# Design review: a minibinder against dephospho-CoA kinase

The target was a bacterial dephospho-CoA kinase, the enzyme that completes coenzyme A synthesis. The site comprised an exposed strand, a neighboring helix and the proline-rich C-terminal tail.

Target sequence: MKTVAVTGPVCGGKSTLAGLLVARGGTLVDADRLGHEVLEQTPVREALAGEFGAGILANGRIDRGKLGDLVFADDRALATLNRLTHPPLAALIDARLEELAQADPGVLAVLEAAVYFLLPIRHTVDLVVTVTAEREVRLQRLQDRSGMGEDAAAARVAAQASLFSAWNRADLVIVNDGSPSELEAAVLSILDRLGTGDPPPSPRFDPDQKAG

Starting binder, 93 residues: MLSPNTLAVFPGENVIEIYFAYGGIRFVLKDGKAKAQFIPYPELENKSPEFLEKLRKEVEKLLEDFARLFEEGKLNDFIAVKKALNKLYEKLR

A model of the two together, with the target as the first chain:
Amino acid sequence: MKTVAVTGPVCGGKSTLAGLLVARGGTLVDADRLGHEVLEQTPVREALAGEFGAGILANGRIDRGKLGDLVFADDRALATLNRLTHPPLAALIDARLEELAQADPGVLAVLEAAVYFLLPIRHTVDLVVTVTAEREVRLQRLQDRSGMGEDAAAARVAAQASLFSAWNRADLVIVNDGSPSELEAAVLSILDRLGTGDPPPSPRFDPDQKAG
Amino acid sequence: MLSPNTLAVFPGENVIEIYFAYGGIRFVLKDGKAKAQFIPYPELENKSPEFLEKLRKEVEKLLEDFARLFEEGKLNDFIAVKKALNKLYEKLR
């Protein structure tokens, strides 16, 4: 099994890239979905209620809206949330990747995770890809998608500021300001680099790069 | 219509790839010198020989300019890439 991790900022295009890889035979491991499962684990729920109070519960389950409000303007609360949720999230991701490797050893696993570089995942990924765009492009996409004002979009983009240095540690950084066809060309380069699937139709670069 | 579309940066390998309307360009930095390869999309094989020759000439000029930027550590300047691609598109119209 080959594994690609897809990370990056909000409205950078990571879900689009992950979707293109899945369309080419990859199997998605969605860290946001697994993160919701983590909040349903009894030990995690109890630890969060102990730190933030029972007010984060509705009908004995985590109210994600209330939890989000607590951490939105409080870096210490966010750090506590991450400390309690990132280890069990990494464990679910490792378990899911192991299940896929046993069920289909030839599959391409596509791990989509904005916080990939913060997660203590034990599984070794074959390629880490950051998908981003220029800040102004990401701001416009966020406003168009959500209908929020420019100041609200800027605040949401700024909330991810601490992740930008980590995202640049990827094996591949894609700046996705363009059409879907250009992003698809980058996908074919990823598949060629991993040695998976059919040979890419084009462009195919000389592996030795003896440019004419 | 004026965007370079996709820039792929391989920081650990000193490689930058640019995907645009007519294909892909790959730059590799080796021993302080940038080497470039342009691979057109296969769909362009159906274009006239006159267009393909004009495209080749304009891409060669672009490769020279981008090689200098890459050697200077500046090819990840996305605005500069967009402006140069826009200039190429205007010359091919």
């Amino acid at each position: 099994m080959k594994t690609v991790a897809v990370t990056g900022p909000v409205c950078g295009g990571k879900s689009t890239l992950a979707g293109l890889l899945v369309a080419r035979g990859g199997t998605l491991v969605d860290a946001d979905r697994l993160g919701h499962e983590v909040l349903e684990q009894t030990p995690v729920r109890e630890a969060l209620a102990g730190e933030f109070g029972a007010g984060i519960l509705a009908n004995g389950r985590i109210d994600r809206g209330k939890l989000g409000d607590l951490v939105f303007a409080d870096d210490r609360a966010l750090a506590t949330l991450n400390r309690l949720t990132h280890p069990p999230l990494a464990a679910l991701i490792d378990a899911r990747l192991e299940e896929l490797a046993q069920a289909d050893p030839g599959v391409l696993a596509v791990l989509e995770a904005a916080v990939y570089f913060l997660l203590p995942i034990r599984h070794t990924v074959d390629l880490v890809v950051t998908v981003t765009a220029e800040r102004e492009v990401r701001l416009q996409r966020l406003q168009d998608r959500s209908g929020m004002g420019e100041d609200a979009a800027a605040a949401r983009v700024a909330a991810q500021a601490s992740l930008f240095s980590a995202w640049n540690r990827a094996d591949l950084v894609i700046v996705n300001d363009g059409s879907p066809s250009e992003l698809e060309a980058a996908v074919l380069s990823i598949l060629d680099r991993l040695g998976t699937g059919d040979p890419p139709p084009s462009p195919r670069f000389d592996p030795d790069q003896k440019a004419g | 219509m004026l965007s370079p579309n996709t820039l792929a940066v391989f920081p650990g390998e000193n490689v930058i790839e640019i995907y645009f309307a007519y294909g892909g360009i790959r730059f590799v930095l080796k021993d302080g010198k940038a080497k470039a390869q342009f691979i057109p999309y296969p769909e362009l094989e159906n274009k006239s020989p006159e267009f393909l020759e004009k495209l080749r000439k304009e891409v060669e000029k672009l490769l020279e300019d981008f090689a200098r930027l890459f050697e200077e550590g500046k090819l990840n300047d996305f605005i500069a890439v967009k402006k140069a691609l826009n200039k190429l598109y205007e010359k091919l119209r």

All structures and binding outcomes here were computed rather than measured.

The binder's first strand initially paired with the target's, Leu7 and Val9 making backbone hydrogen bonds to target Val175 and Val173. Other binder strands covered target Phe205 in the tail. Each trial altered the best design so far, called the template.

## Trial 1: phenylalanine 78 to tyrosine

The Tyr78 form of the binder was predicted to grip the target about as tightly as the template, which was kept. In the binder's second helix, Phe78 lay against target Glu134 and Val175. Tyrosine preserved that packing and added a hydrogen bond to target Asp177, perhaps only repaying the cost of displacing water.

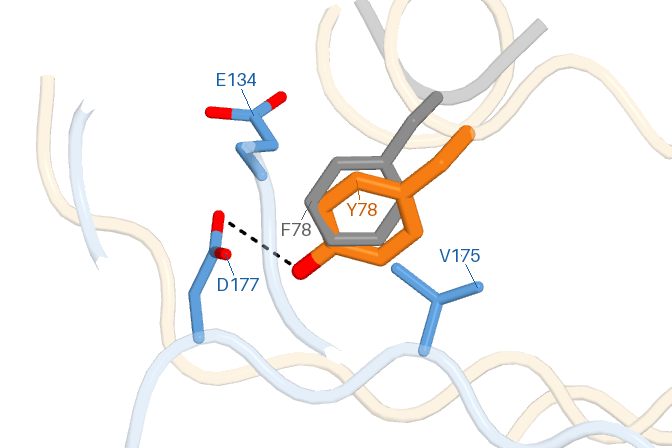
Phenylalanine 78 (gray) to tyrosine (orange), with target Glu134, Val175 and Asp177 in blue. Each close-up shows one of several predicted models, with close polar atoms joined by dashes; a bond that most other predictions lack is treated as absent in the text.

## Trial 2: glutamate 13 to lysine and lysine 35 to valine

Taken together, these changes appeared to disfavor predicted binding and were dropped. Binder Glu13, in a loop, had formed a salt bridge with target Arg193, while the backbone of Lys35, in the fourth strand, bonded to target Gln209. The variant could not be placed reliably. Repulsion between lysine and arginine was plausible, but neither change was tested alone.

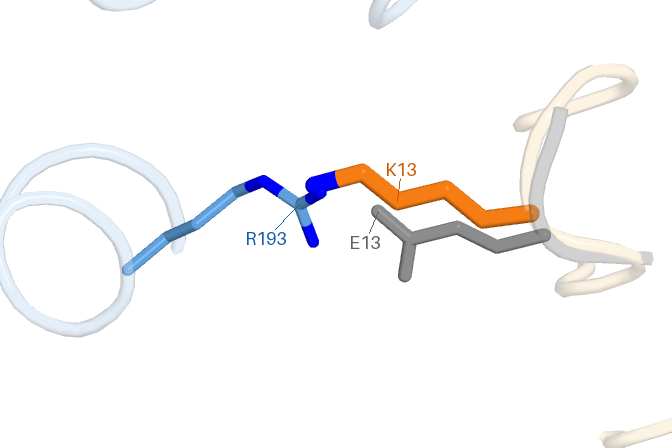
Glutamate 13 to lysine, overlaid on the earlier pose beside target Arg193.

## Trial 3: proline 40 to arginine and tyrosine 41 to phenylalanine

Relative to the template, this pair strengthened the predicted association, and both were carried forward. In the binder's fourth strand, Pro40 had lacked a steady contact, and Arg40 only grazed target Ser202. In the following loop, Tyr41 had rested on target Pro203, whereas Phe41 met target Ala185 and Leu188 as the binder shifted. Losing the hydroxyl may have suited that nonpolar patch, although the credit could not be divided.

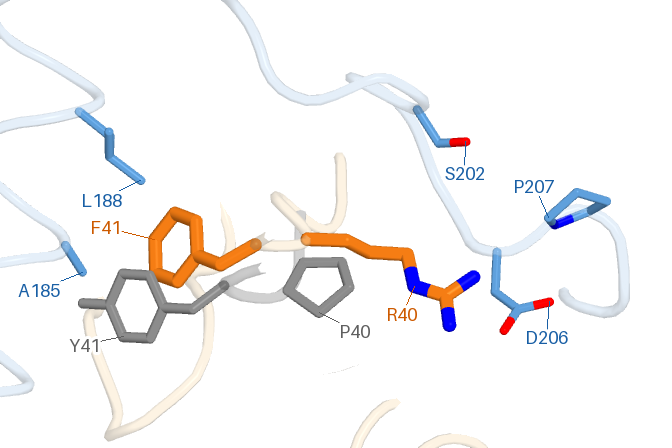
Proline 40 to arginine and tyrosine 41 to phenylalanine near target Ala185, Leu188 and Ser202, with the old binder overlaid on the new pose.

## Trial 4: phenylalanine 38 to tyrosine

The binder bearing Tyr38 underperformed the template in the predictions and was set aside. Phe38, in the fourth strand, had packed against target Phe205, but the variant had no dependable pose. The added hydroxyl may have lacked a partner in these nonpolar surroundings.

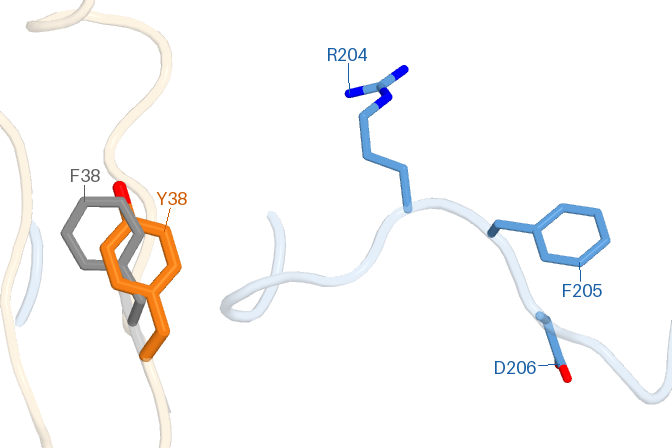
Phenylalanine 38 to tyrosine, with target Arg204, Phe205 and Asp206.

## Trial 5: proline 11 to lysine

With Lys11, the binder was predicted to bind far better and became the template. Pro11, in the first strand, had only brushed the target around Asp171. Lysine made a backbone-to-backbone hydrogen bond with target Asp171 and also bonded to the backbone of target Asn168. Proline has no amide hydrogen to donate, so replacing it probably let the strand pairing extend. The pose shifted, and binder Ser3 gained a hydrogen bond to target Glu182.

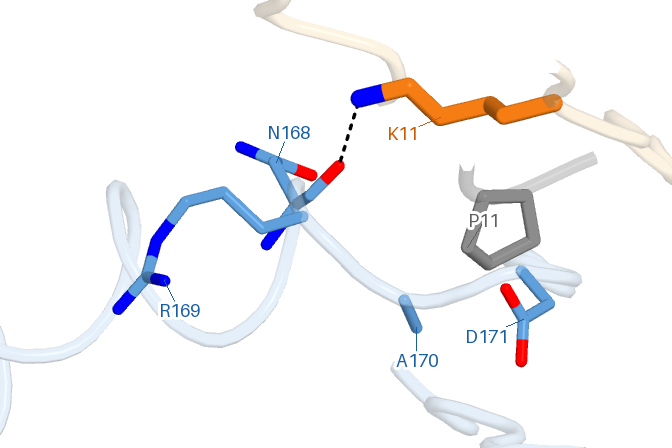
Proline 11 to lysine near target Asn168 and Asp171, with the old binder overlaid on the new pose.

## Trial 6: leucine 2 to lysine

The Lys2 form was predicted to grip far less tightly and was discarded. Leu2, in the binder's N-terminal loop, had lightly touched target Ala185, while lysine found no lasting partner. The binder moved, its Ser3 losing target Glu182 and its Asn5 no longer packing against target Gly178. That rearrangement may have mattered more than leucine's own faint contact.

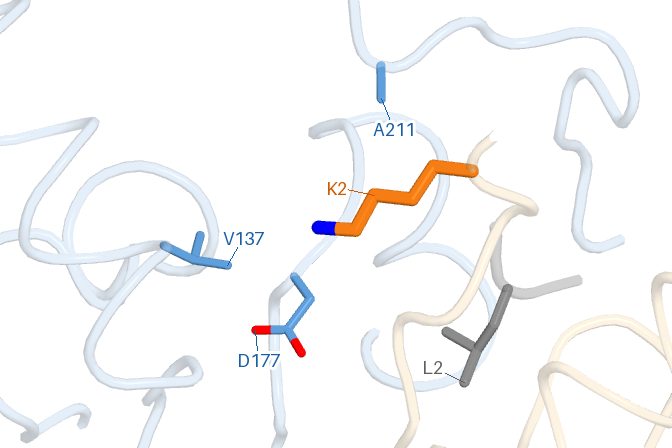
Leucine 2 to lysine, with target Val137, Asp177 and Ala211 and the old binder overlaid on the new pose.

## Trial 7: glycine 24 to alanine

Taken on its own, this change appeared neutral for predicted binding and was not adopted. In the binder's third strand, the new methyl group turned a glancing contact with target Pro203 and Phe205 into packing. Binder Tyr19 lost its contact with that same phenylalanine, possibly cancelling the gain.

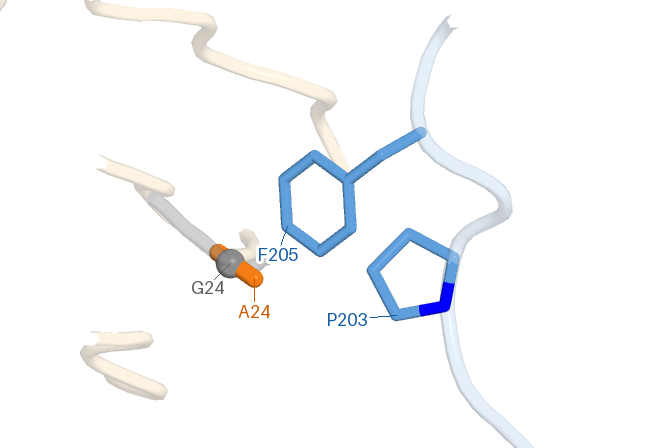
Glycine 24 to alanine, with target Pro203 and Phe205.

## Trial 8: phenylalanine 78 to arginine

Relative to the template, Arg78 greatly weakened the modelled association, so phenylalanine stayed. Binder Phe78 by now lay against target Asn168 and Val173, whereas arginine met target Val175 in a shifted pose. Nearby, binder Asn76 lost its hydrogen bond to target Asn168. A flexible, charged side chain probably fitted this partly nonpolar surface less well than an aromatic ring.

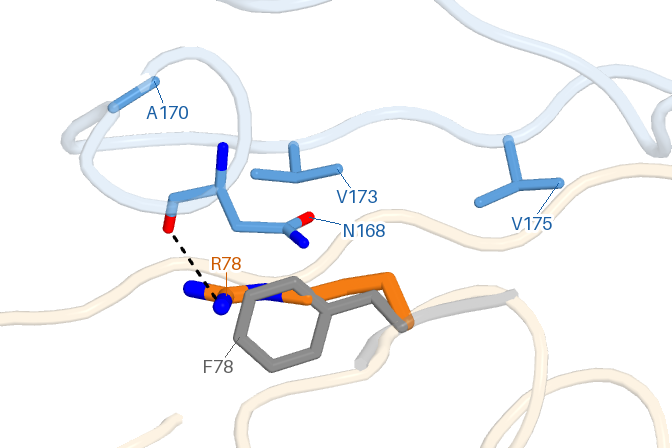
Phenylalanine 78 to arginine, with target Asn168, Val173 and Val175.

## Trial 9: leucine 7 to isoleucine and lysine 35 to valine

The binder bearing both changes was predicted to perform like the template, and neither was retained. Ile7 reproduced leucine's backbone pairing and packing with target Val175. Val35 gave up lysine's contact with target Gln209 at no evident cost. This suggested that Lys13 had been the liability in trial 2, although the template had since changed.

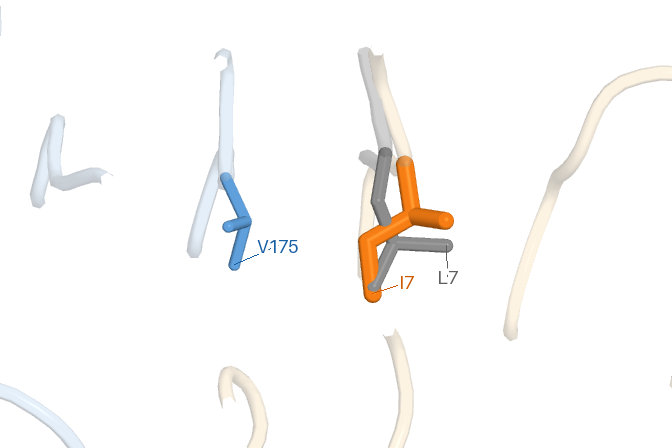
Leucine 7 to isoleucine, with target Val175.

## Trial 10: leucine 7 to lysine

With Lys7, the binder was expected to bind far worse, and the template stood. Leucine had paired with and packed against target Val175, but the variant yielded no trustworthy placement. Burying a charge where the strands met was a likely penalty.

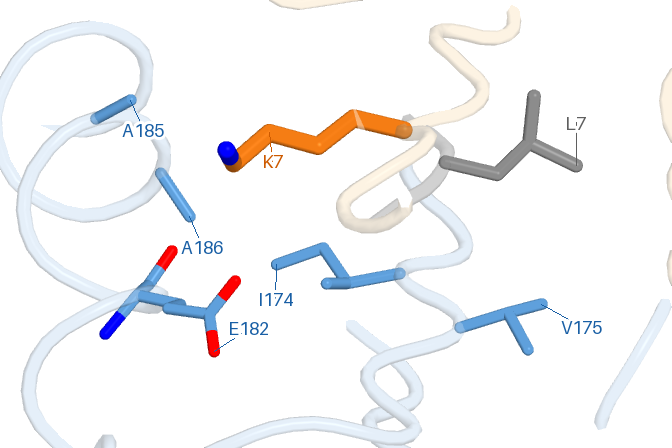
Leucine 7 to lysine, overlaid on the earlier pose near target Ile174, Val175 and Glu182.

## Trial 11: valine 15 to glutamine and lysine 35 to serine

This form was predicted to grip about as tightly as the template and did not replace it. Neither valine nor glutamine at position 15, in the binder's second strand, engaged the target consistently. Ser35 lost lysine's packing against target Gln209, again suggesting that this contact was dispensable.

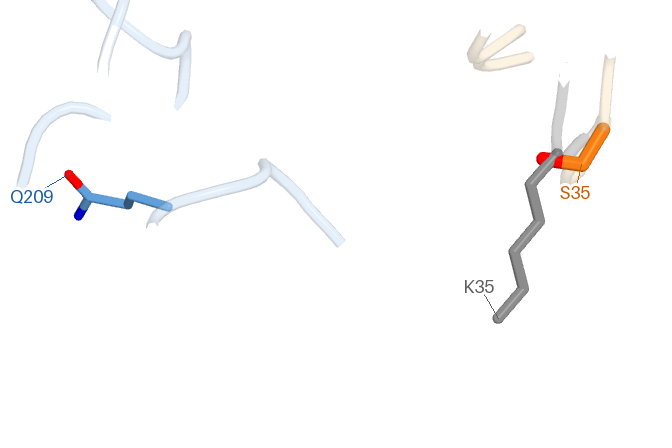
Lysine 35 to serine, with target Gln209.

## Trial 12: leucine 7 to methionine

On its own, Met7 appeared to disfavor computed binding strongly and was rejected. Leucine's pairing and packing with target Val175 gave way to an uncertain pose. Because methionine is also nonpolar, the result suggested that this position needed the compact, branched shape of leucine or isoleucine.

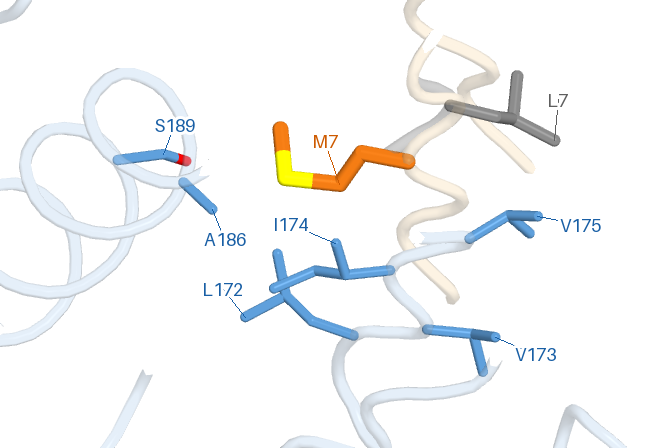
Leucine 7 to methionine, with target Ile174, Val175 and Ala186.

## Trial 13: phenylalanine 10 to methionine and phenylalanine 78 to leucine

Relative to the template, these changes weakened the predicted association and were not kept. Phe10, in the binder's first strand, had covered target Leu172, Ser189 and Arg193, of which methionine retained only Leu172. Binder Leu78 held target Val173 but lost Asn168, and the pose shifted. Both replacements offered less flat surface for packing, so either could have been responsible.

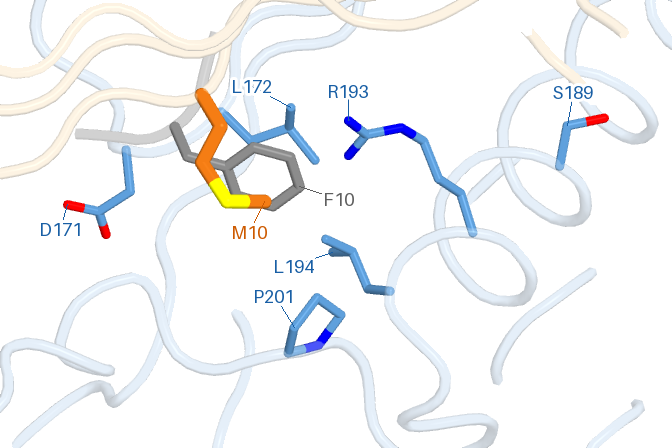
Phenylalanine 10 to methionine, with target Leu172, Ser189 and Arg193.

## Trial 14: leucine 7 to glutamate

The binder bearing Glu7 fell far short of the template in predicted binding and was dropped. No reliable pose emerged to compare with leucine's fit against target Val175. As with lysine, the cost of stripping water from a charged group offered a plausible explanation.

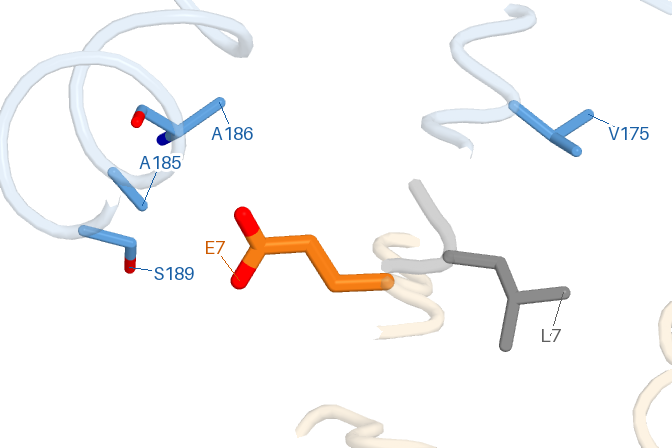
Leucine 7 to glutamate, overlaid on the earlier pose near target Val175, Ala185 and Ala186.

## Trial 15: phenylalanine 41 to histidine

With His41, the binder was expected to bind about the same, and the template was unchanged. Phe41 now rested on target Pro203, while the smaller, more polar histidine only skimmed target Pro201 and Pro203. Close packing by this loop residue therefore seemed unnecessary in this pose.

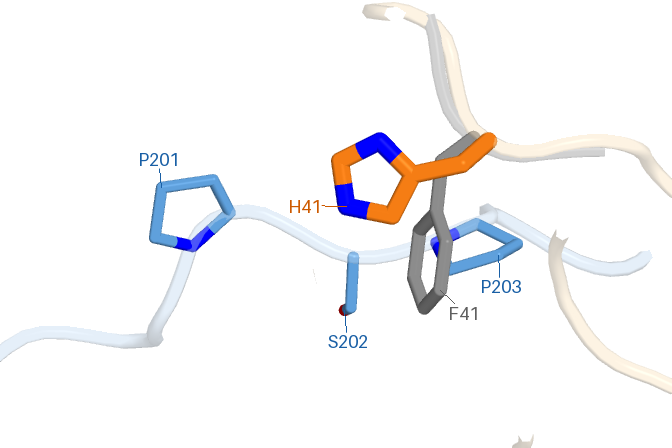
Phenylalanine 41 to histidine, with target Pro201, Ser202 and Pro203.

## Trial 16: asparagine 5 to lysine

The Lys5 form was predicted to grip far less tightly, so asparagine remained. Just before the binder's first strand, Asn5 had bonded backbone to backbone with target Asp177 and packed against Gly178. Lysine bonded to and packed against both, so the local contacts did not explain the result. The cost may have come from a shift that took binder Glu17 and Tyr19 off target Phe205.

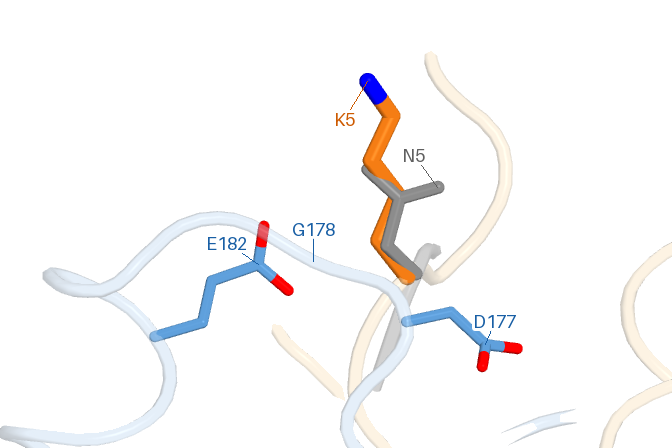
Asparagine 5 to lysine, with target Asp177, Gly178 and Glu182.

## Trial 17: valine 15 to leucine

Taken alone, Leu15 appeared neutral for modelled binding and was not carried forward. Neither side chain made a persistent target contact from the binder's second strand, so the extra bulk presumably had little to act on.

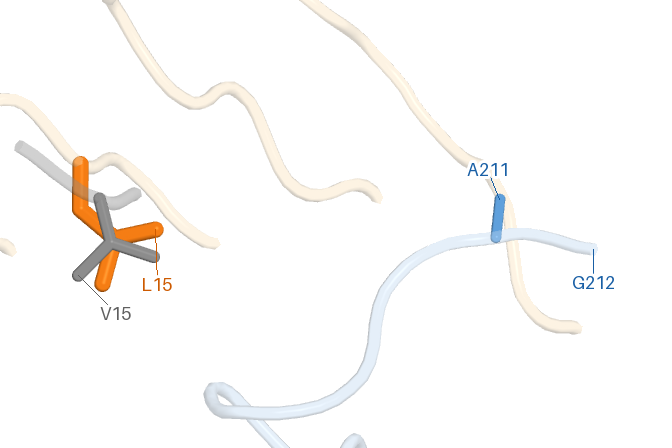
Valine 15 to leucine, with target Ala211 and Gly212.

## Trial 18: asparagine 5 to isoleucine and valine 15 to isoleucine

Relative to the template, this pair sharply weakened the predicted association and was discarded. Binder Ile5 bonded through its backbone to target Asp177 and Gly178 but lacked asparagine's packing against Gly178. Binder Ile15, unlike valine, just reached target Arg193. As the pose shifted, binder Ser3 and Thr6 lost their hydrogen bonds to target Glu182 and Asn176. Earlier trials made position 5 the likelier cause, perhaps because asparagine suited the loop's shape, but this trial did not isolate it.

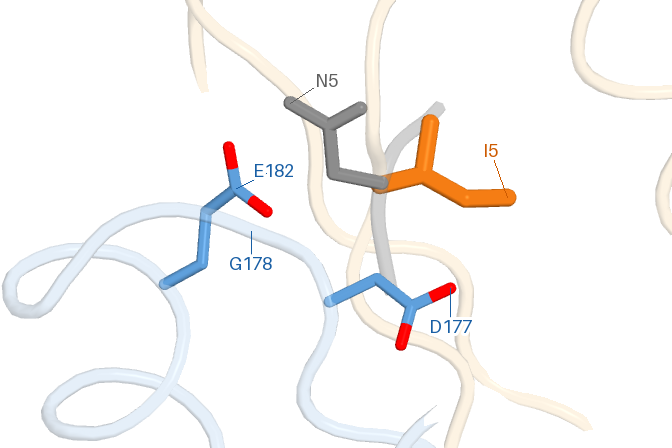
Asparagine 5 to isoleucine, with target Asp177, Gly178 and Glu182.

## The resulting design

The best design came from trial 5 and combined proline 11 to lysine, proline 40 to arginine and tyrosine 41 to phenylalanine. It was predicted to bind far better than the starting binder, with a confidently modelled interface.

Final sequence: MLSPNTLAVFKGENVIEIYFAYGGIRFVLKDGKAKAQFIRFPELENKSPEFLEKLRKEVEKLLEDFARLFEEGKLNDFIAVKKALNKLYEKLR

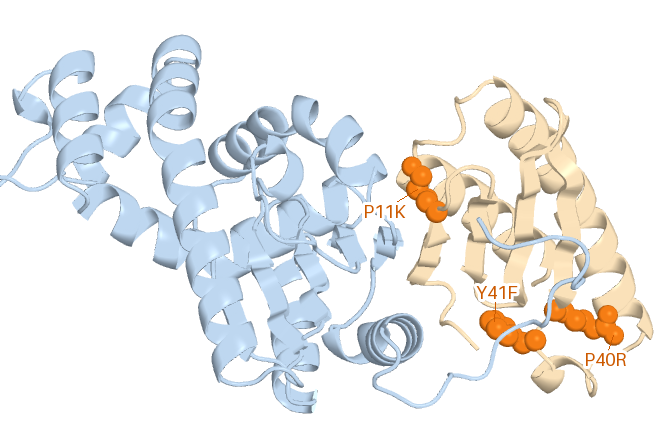
The final complex, with the target pale blue, the binder pale orange and the changed side chains as orange spheres.

## What this target wants from a binder

The predictions favored a binder strand paired along target Asp171 to Val175 through positions 7, 9 and 11. Position 7 did best with leucine or isoleucine. Position 11 appeared to need a free backbone amide, although only lysine was tried and its side chain may also have helped. Ahead of the strand, Leu2 and Asn5 were worth preserving.

Aromatic packing accompanied the pairing in the favored design: binder Phe10 against target Leu172, Phe78 against target Val173, and Tyr19, assisted by Ile39, against target Pro203 and Phe205. Arg40 and Phe41 helped as a pair, while binder positions 15, 24, 35 and 41 each tolerated some variation.

The predictions argued against proline at binder position 11, methionine or a charge at 7, lysine at 2 or 5, tyrosine at 38 and arginine at 78. With less certainty, they also discouraged isoleucine at 5, lysine at 13 and replacing the rings at 10 and 78 with aliphatic side chains.